The target was an ATP-cone domain-containing protein from unclassified Candidatus Saccharibacteria.

Target sequence: MNMGGPITHVVKNSHHRHPEPFDREKLHKSIVAACLSSGAPAGHAESMARRVVGEVEAWVESRPEVTSNDIRRVASQGLRTYHPDASFLYEHHRSTL

Starting antibody Fv, with heavy (HC) and light (LC) chains each numbered sequentially: VH: QVQLQESGPGLVKPSETLSLTCTVSGFSVRVAFLHWVRQAPGKGLEWLGVIDNDGSTDYNTPFTSRLTISVDTSKNQFSLKLSSVTAADTAVYYCARERWGVLDHWGQGTLVTVSS VL: EIVLTQSPDFQSVTPKEKVTITCRASQSVGSALHWYQQKPDQSPKLLIKHVSQLVSGIPSRFSGSGSGTDFTLTINSLEAEDAATYYCQQLFYEPLTFGQGTKLEIK

Structure prediction before any mutation:
Amino acid sequence: MNMGGPITHVVKNSHHRHPEPFDREKLHKSIVAACLSSGAPAGHAESMARRVVGEVEAWVESRPEVTSNDIRRVASQGLRTYHPDASFLYEHHRSTL
Amino acid sequence: QVQLQESGPGLVKPSETLSLTCTVSGFSVRVAFLHWVRQAPGKGLEWLGVIDNDGSTDYNTPFTSRLTISVDTSKNQFSLKLSSVTAADTAVYYCARERWGVLDHWGQGTLVTVSS
Amino acid sequence: EIVLTQSPDFQSVTPKEKVTITCRASQSVGSALHWYQQKPDQSPKLLIKHVSQLVSGIPSRFSGSGSGTDFTLTINSLEAEDAATYYCQQLFYEPLTFGQGTKLEIK
């Protein structure tokens, strides 16, 4: 439940796609997947993903548009603090944004 | 200048509900993880629970049936309700902001005494 | 739930001495271990985050070390204002837990 603020749109890499509203669940799932693939316990993966998503949301709050590469960069930087291997996998997987 | 300030009644009768509000400035409750922690007189810190930026909550096990944490984004506040209190709930109550698993800013704390 | 056990519970110390406080986790918390200082009648204050990262404005006589399950807070020349209770904390796994605290007093 994210209440009230302006909706940030994500500009995709492909010119065939229109900007989309920022989708926190999509980001959350991609971070969890990266963490699990790197061997993190499930409970820790969920905790890290919640924190990464929260940081990305704080970063996008006042920005009407960002690129999916911006999202990936901010998310991977935050995740690197906790789990460098998960950050590397996340940064190099493009199927989740 | 991140600031948090607890407010609410300092005295609550047994069996009633303890209700506190944390007023936040310098950041938005919409994008923050917000915790309640308490400390009984002369005792250590006890974590009560957290509300995340999407409104999801997680409560410490002893409190799951009695504790409610909620947020009011229009007032930039979040609150705590603890039902069916006893003298064991007498404590200083703190609200705190979390970044990356650390509680980097705390309110000044408010003493709540449970007494007939 | 991860239990954090601090040692010692209490220590009476002389100014300018080196003080070491330990925190042992019941299972690995990686580098997600943090330290707080609480002076009498005050709220806790974050000193060190992620094992060894000193928070801005905290004196350099404070340092942290460790990994996994064993962590140490060091004060490298105790000053009178360092008399306080010190807590370690983790949120590697929910629920968030604190150590029981270590109280330092000045002799």
């Amino acid at each position: 439940m994210n209440m009230g603020g302006p909706i940030t749109h994500v500009v995709k890499n492909s010119h065939h796609r229109h900007p989309e509203p920022f989708d926190r669940e999509k980001l959350h799932k991609s971070i969890v997947a990266a963490c699990l693939s790197s061997g993190a316990p499930a409970g820790h993966a969920e905790s890290m993903a919640r924190r990464v998503v929260g940081e990305v949301e704080a970063w996008v709050e006042s920005r009407p548009e960002v690129t999916s590469n911006d999202i990936r960069r901010v998310a991977s930087q935050g995740l690197r603090t906790y789990h460098p291997d998960a950050s590397f996998l996340y940064e190099h997987h493009r199927s989740t944004l | 200048q991140v600031q948090l300030q607890e407010s609410g009644p300092g005295l609550v009768k047994p069996s009633e509900t303890l209700s506190l509000t944390c007023t936040v400035s310098g950041f938005s409750v919409r994008v923050a993880f917000l915790h309640w922690v308490r400390q009984a007189p002369g005792k250590g810190l006890e974590w009560l629970g957290v509300i995340d930026n999407d409104g999801s909550t997680d409560y410490n096990t002893p409190f799951t049936s009695r504790l409610t944490i909620s947020v009011d984004t229009s007032k930039n506040q979040f609150s705590l309700k603890l039902s069916s209190v006893t003298a064991a709930d007498t404590a200083v109550y703190y609200c705190a902001r979390e970044r990356w698993g650390v509680l980097d800013h705390w309110g000044q704390g408010t003493l709540v005494t449970v007494s007939s | 739930e991860i239990v954090l056990t601090q040692s010692p519970d209490f220590q009476s110390v002389t100014p300018k001495e080196k003080v070491t406080i330990t925190c042992r986790a019941s299972q690995s918390v990686g580098s997600a271990l943090h330290w707080y200082q609480q002076k009498p009648d005050q709220s806790p204050k974050l000193l060190i985050k992620h094992v060894s990262q000193l928070v801005s404005g905290i004196p350099s006589r404070f340092s942290g070390s460790g990994s996994g399950t064993d962590f140490t807070l060091t004060i490298n020349s105790l000053e009178a204002e360092d008399a306080a209770t010190y807590y370690c904390q983790q949120l590697f796994y929910e629920p968030l837990t604190f150590g029981q605290g270590t109280k330092l007093e000045i002799k």

All structures and changes in binding described here were predicted by computer, and none was measured in an experiment.

The first design combined HC Phe33 to Val with HC Glu98 to Gln and was predicted to destabilize the complex severely. In the starting antibody, Phe33 in CDR-H1 lay against target Arg50, Arg51 and Gly54, while Glu98 in CDR-H3 formed a salt bridge with target Arg51. The variant could not be placed reliably on the target. Losing the aromatic ring, the negative charge or both could have been responsible, and the starting antibody remained the working design.

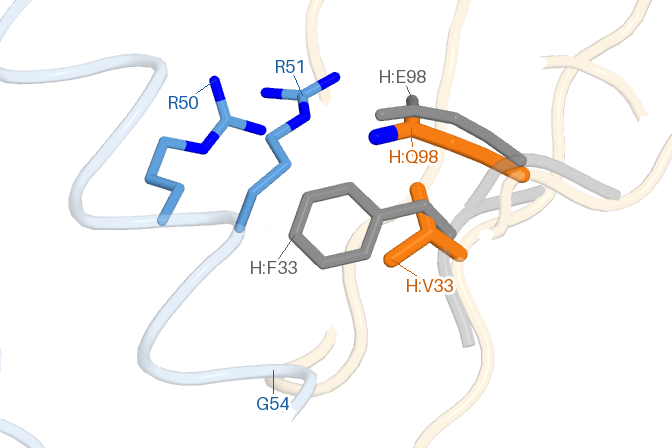
HC Phe33 to Val and HC Glu98 to Gln are overlaid on the earlier pose near target Arg50, Arg51 and Gly54, with old side chains gray, new ones orange and target residues blue. Here and below, any dashes link polar atoms that lie close in one sampled model; a bond that most other predictions lack is treated as absent in the text.

HC Val31 to Met together with HC Asp52 to Tyr was predicted to stabilize the complex. In CDR-H1, the longer methionine kept valine's contact with target Ala58 and also reached Glu61. In CDR-H2, aspartate's salt bridge to target Arg50 gave way to a tyrosine that packed against and hydrogen bonded to both Arg50 and Arg51, while HC Asp58 took over the pairing with Arg50. Tyrosine suits arginine because it offers a flat ring and a polar hydroxyl, although neither mutation could be credited alone. Both entered the working design.

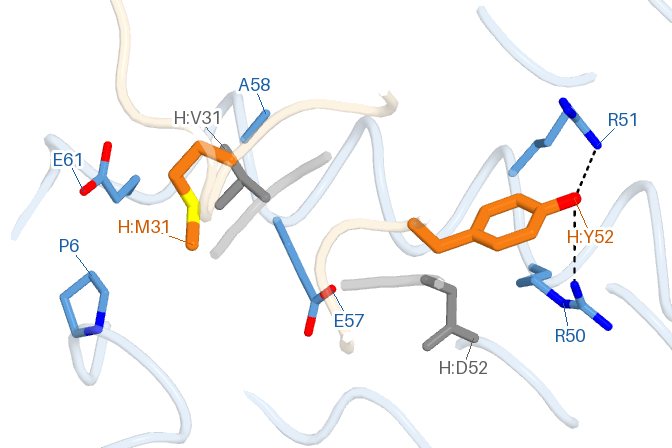
HC Val31 to Met and HC Asp52 to Tyr are shown with target Arg50, Arg51, Ala58 and Glu61.

Pairing HC Phe33 to Trp with HC Trp100 to Tyr was expected to hurt. The larger ring at HC 33 still covered target Arg51 and Gly54 and added Glu55. In CDR-H3, Trp100 had rested on target Glu55 and Gly78, whereas tyrosine left Gly78 for Thr81 and Tyr82. HC Tyr52 also lost its hydrogen bond to target Arg51. The exchanged rings may have fitted the surface less well despite their new contacts, and neither was kept.

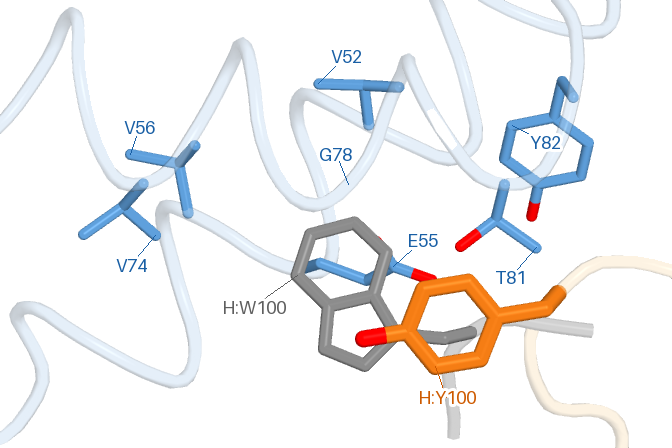
HC Trp100 to Tyr is shown with target Glu55, Gly78, Thr81 and Tyr82.

With HC Asn53 to Lys and LC Leu91 to Glu, the complex was predicted to be greatly destabilized. HC Asn53 had hydrogen bonded to target Glu57, and Leu91 in CDR-L3 had leaned on target Arg51. Each mutation put an opposite charge beside a charged target residue, yet no dependable pose emerged. One possible reason is that charged groups are costly to remove from water unless their partners are precisely placed. The working design stayed as it was.

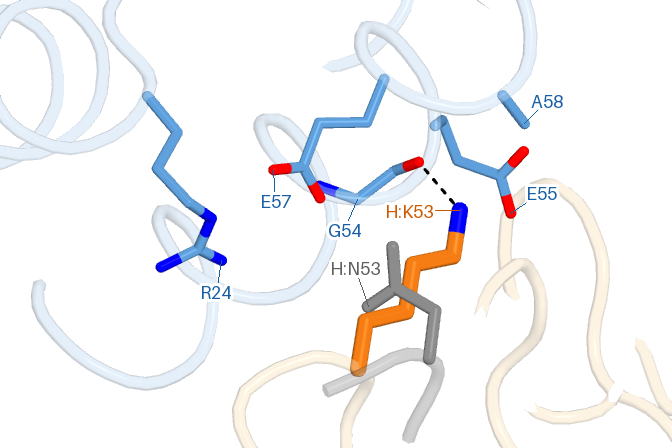
HC Asn53 to Lys appears beside target Arg24, Gly54, Glu57 and Ala58.

A design carrying HC Arg30 to Met and HC Arg99 to Lys left predicted stability about the same and was not adopted. Methionine traded the arginine's salt bridge with target Glu61 for packing against Asn2 and Met3 near the target's N terminus. At HC 99, both arginine and lysine only grazed target Glu55. The bridge to Glu61 therefore appeared replaceable.

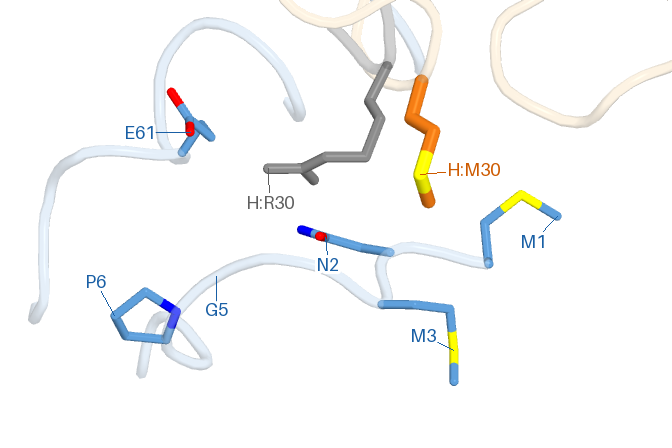
HC Arg30 to Met is drawn with target Asn2, Met3 and Glu61.

HC Arg30 to Phe plus LC Phe92 to Gly was expected to make little difference. The new phenylalanine gave up the bridge to target Glu61 and found no lasting partner, while glycine lost most of the packing against target His44 and Tyr82. Gains elsewhere may have compensated, as HC Trp100 reached target Val74 and LC Glu94 hydrogen bonded to target Ser47. Neither mutation was carried forward.

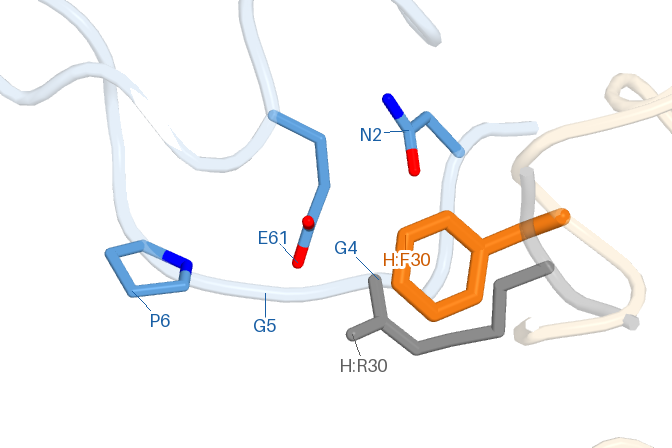
HC Arg30 to Phe is shown near target Asn2, Pro6 and Glu61.

On its own, HC Ser56 to Asp was predicted neither to help nor to hurt. This CDR-H2 serine had only brushed target Arg50, and aspartate formed a salt bridge with it, as did HC Asp54. However, HC Asp58 lost its bridge to the same arginine, and HC Tyr52 lost its hydrogen bond to target Arg51. The extra acid seemed mainly to redistribute interactions, and serine stayed.

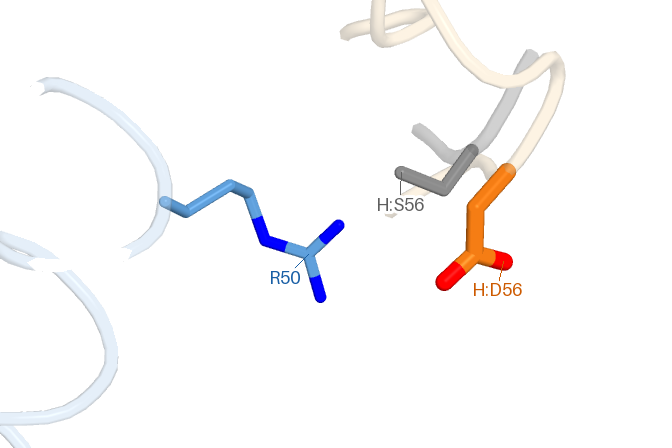
HC Ser56 to Asp appears next to target Arg50.

The single mutation HC Gly101 to Gln was expected to help. Glycine at this CDR-H3 position had made only marginal contact with target Tyr82. Glutamine packed against target Thr81 and Tyr82 and hydrogen bonded to Thr81, and the neighboring HC Trp100 gained contact with target Val74 and Gln77. Adding a side chain probably seated the loop more fully against this target helix. Gln101 joined Met31 and Tyr52 in the HC of the working design.

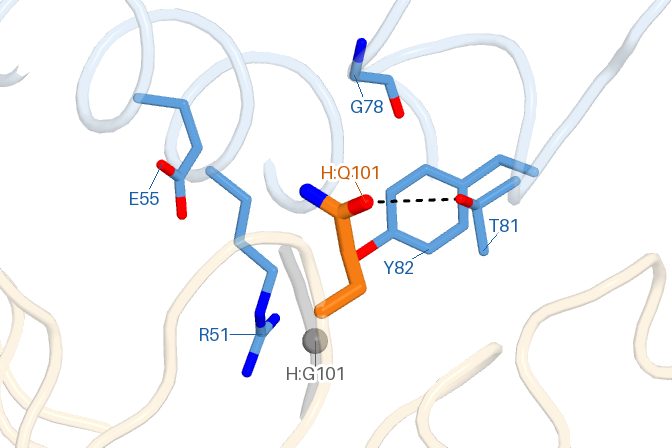
HC Gly101 to Gln is shown with target Gly78, Thr81 and Tyr82.

Changing only HC Glu98 to Gln was predicted to destabilize the complex sharply. Glutamate had packed against target Arg51 and formed a salt bridge with it, whereas glutamine made only faint contact with target Glu55 and Tyr82. HC Tyr52 also lost its hydrogen bond to Arg51, and HC Trp100 moved off target Gln77 and Gly78. Because glutamine is nearly the same size as glutamate, the result pointed to the charge as an anchor for the surrounding contacts. Glutamate was retained.

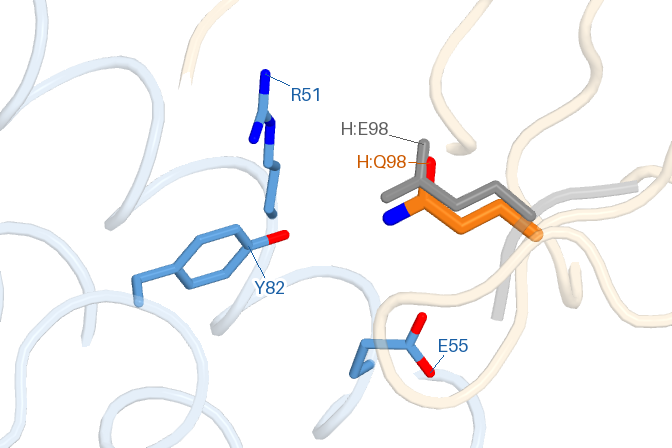
HC Glu98 to Gln is drawn among target Arg51, Glu55 and Tyr82.

In CDR-L3, LC Phe92 to Gln with LC Tyr93 to Thr was expected to hurt. Glutamine preserved phenylalanine's contacts with target His44 and Tyr82 and added a hydrogen bond to the Tyr82 backbone. The short threonine, though, scarcely reached His44, against which the tyrosine had rested. Lost aromatic packing was a plausible cause, but the two mutations were not separated, and both were dropped.

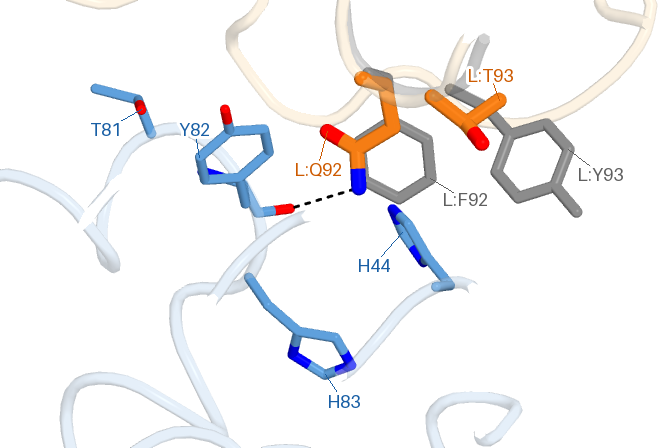
LC Phe92 to Gln and LC Tyr93 to Thr appear with target His44, Thr81, Tyr82 and His83.

LC Glu94 to Tyr was predicted to destabilize the complex. The glutamate had formed a salt bridge with target Arg51, and tyrosine made no consistent contact with the target. This suggested that Arg51 favored an acidic partner from the LC as well as from the HC. The working design kept its glutamate.

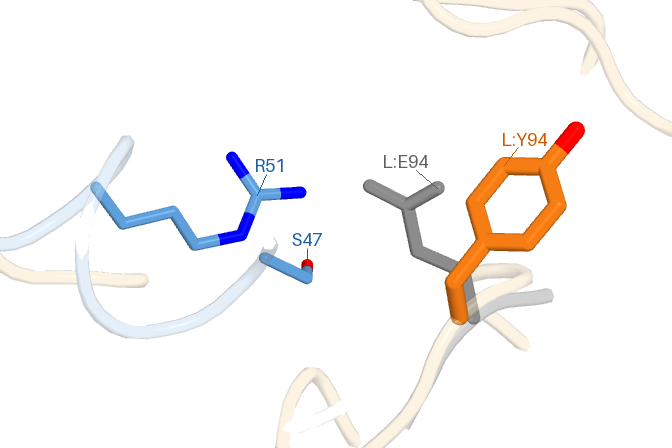
LC Glu94 to Tyr is shown beside target Ser47 and Arg51.

For LC Phe92 to Tyr, the prediction was essentially no change. Either ring lay against target His44 and Tyr82, and the backbone hydrogen bond with His44 persisted. The added hydroxyl found no evident partner, and phenylalanine remained in place.

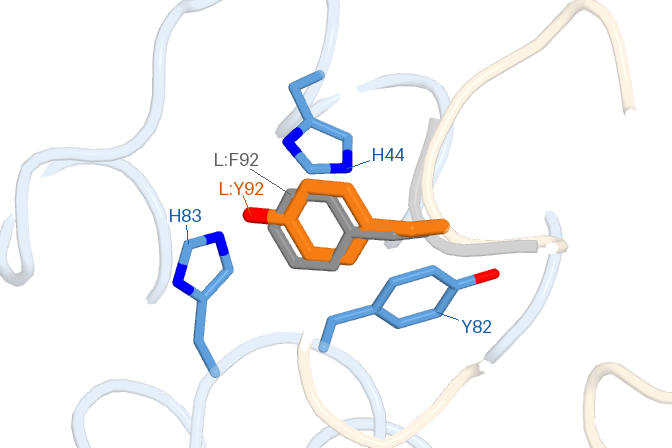
LC Phe92 to Tyr is drawn with target His44, Tyr82 and His83.

Combining HC Asp54 to Pro with HC Glu98 to Lys was expected to hurt badly. HC Asp54 had only skimmed target Met1 and Arg24, whereas HC Glu98 had held its salt bridge to target Arg51. The variant had no trustworthy pose and was discarded. Lysine would probably be repelled by Arg51, consistent with the cost of merely neutralizing this position, though proline might also have distorted CDR-H2.

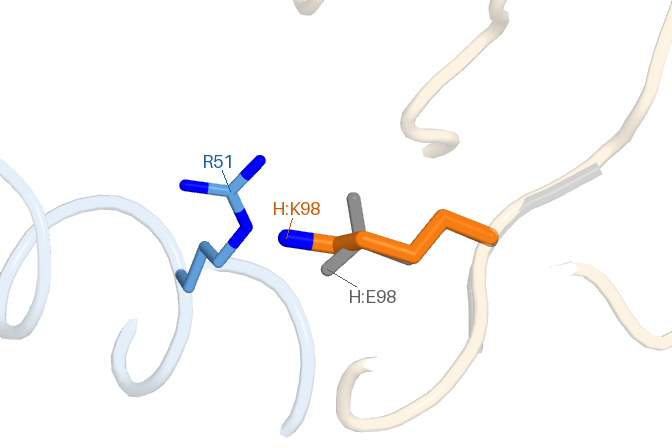
HC Glu98 to Lys is overlaid on the earlier pose beside target Arg51.

The design with LC Tyr93 to Gly and LC Glu94 to Tyr was predicted to destabilize the complex. Glycine removed the packing against target His44. This time the new tyrosine did pack against and hydrogen bond to target Arg51, but the glutamate's salt bridge was gone, and HC Tyr52 lost its hold on that arginine. Tyrosine at LC 94 thus seemed a poor substitute whether or not it made contact, although the glycine may have shared the blame. Neither mutation was retained.

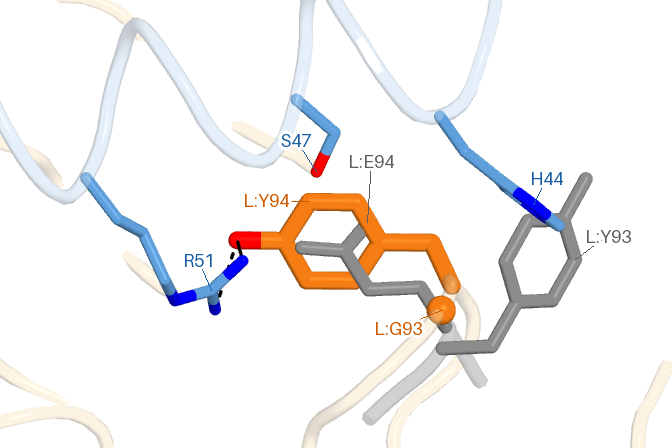
LC Tyr93 to Gly and LC Glu94 to Tyr are shown with target His44, Ser47 and Arg51.

Together, HC Gln101 to Ser and LC Leu91 to Ala were predicted to stabilize the complex. Serine kept glutamine's packing against target Tyr82 but let go of Thr81. Alanine lost leucine's contact with target Arg51 and lay just within reach of Tyr82, while HC Phe33 gained contact with target Glu55. These changes, mostly losses, did not readily explain the outcome, though smaller side chains may have eased crowding between the loops. Both mutations passed into the working design.

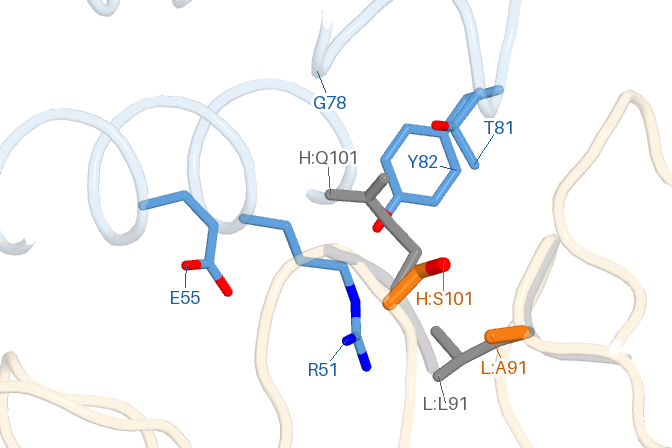
HC Gln101 to Ser and LC Leu91 to Ala appear with target Arg51, Glu55, Thr81 and Tyr82.

HC Phe33 to Asp alongside HC Tyr52 to Phe was expected to hurt. The ring at HC 33 had covered target Arg51, Gly54 and Glu55, whereas aspartate hardly engaged Arg51 despite its opposite charge. At HC 52, phenylalanine preserved the packing against target Arg50 and Arg51 but lacked the hydroxyl to hydrogen bond with Arg51. Either loss could have mattered, and the pair was set aside.

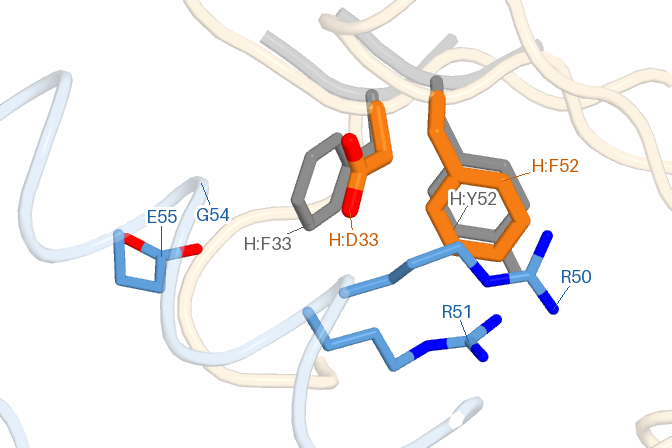
HC Phe33 to Asp and HC Tyr52 to Phe are drawn with target Arg50, Arg51, Gly54 and Glu55.

Introducing HC Ser56 to Asp with HC Trp100 to Asn was predicted to destabilize the complex greatly. Aspartate replaced serine's hydrogen bond to target Arg50 with a salt bridge. The tryptophan had spanned target Glu55, Val74 and Gly78, but asparagine only grazed Glu55, and HC Arg99 lost its salt bridge to that residue. Since the aspartate had made little difference in an earlier working design, losing the large ring was the likelier cause. Neither mutation was kept.

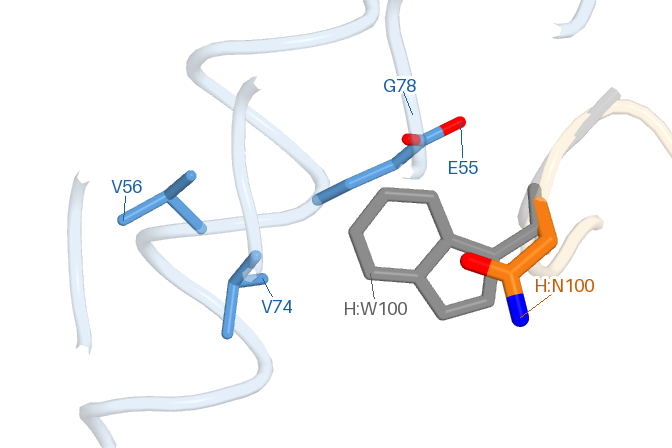
HC Trp100 to Asn is shown among target Glu55, Val56, Val74 and Gly78.

HC Tyr52 to Asp and HC Glu98 to Asp, made together, were expected to hurt severely. The first removed the ring that had lain against target Arg50 and Arg51, and the second shortened the acid that had paired with Arg51. No reliable pose was obtained. Aspartate at HC 98 may have been too short to keep the bridge, but its effect could not be separated from the loss of the tyrosine. The working design was unchanged.

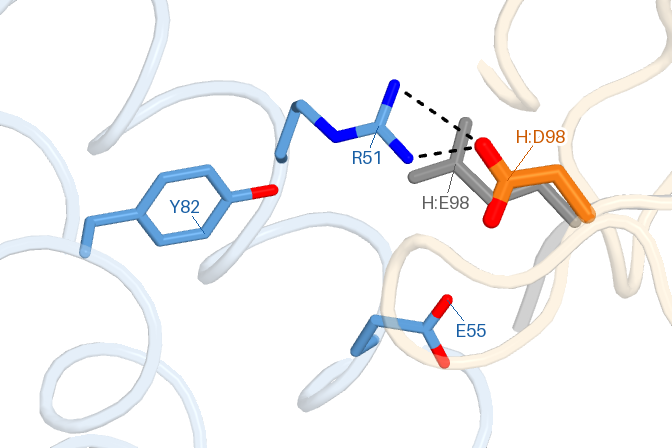
HC Glu98 to Asp appears with target Arg51, Glu55 and Tyr82.

The best design overall carried HC Val31 to Met, HC Asp52 to Tyr, HC Gly101 to Ser and LC Leu91 to Ala. Its interface was modelled with confidence, and together these mutations were predicted to stabilize the complex greatly relative to the start.

Its sequence was: VH: QVQLQESGPGLVKPSETLSLTCTVSGFSVRMAFLHWVRQAPGKGLEWLGVIYNDGSTDYNTPFTSRLTISVDTSKNQFSLKLSSVTAADTAVYYCARERWSVLDHWGQGTLVTVSS VL: EIVLTQSPDFQSVTPKEKVTITCRASQSVGSALHWYQQKPDQSPKLLIKHVSQLVSGIPSRFSGSGSGTDFTLTINSLEAEDAATYYCQQAFYEPLTFGQGTKLEIK

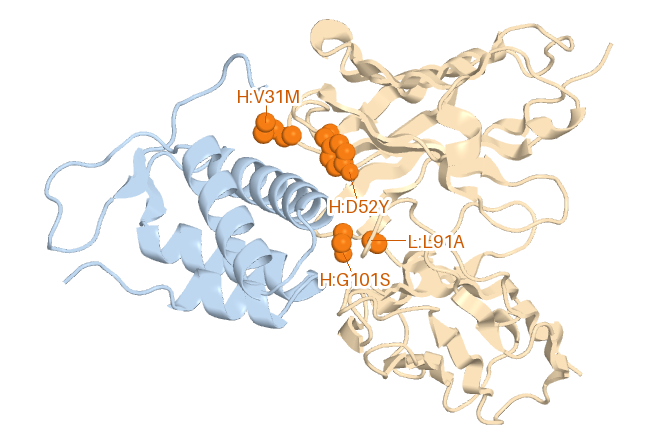
The whole final complex is shown with the target pale blue, the antibody pale orange and the side chains that differ from the start as orange spheres.

The predictions favored a binder that surrounded target Arg51 with both acids and aromatic rings. Glutamates at HC 98 and LC 94 had the clearest support, since replacing either alone was expected to hurt, especially at HC 98. HC Phe33 and HC Tyr52 supplied the rings, and the tyrosine added a hydrogen bond, although the evidence for both came from paired mutations. The adjacent target Arg50 was met by HC Tyr52, Ser56 and Asp58, and a further acid at HC 56 brought no predicted benefit.

Beyond the arginines, the favored designs kept a large tryptophan at HC 100 across target Glu55, Val74 and Gly78, a neutral asparagine at HC 53 facing target Glu57, and an aromatic residue at LC 93 against target His44. Methionine at HC 31 was favored together with HC Tyr52, and small side chains at HC 101 and LC 91 were favored as a pair. HC 30 and LC 92 appeared more tolerant of change. The predictions argued against neutralizing or reversing the acids at target Arg51, stripping away the central aromatic rings, or adding a charge simply because an opposite one lay nearby.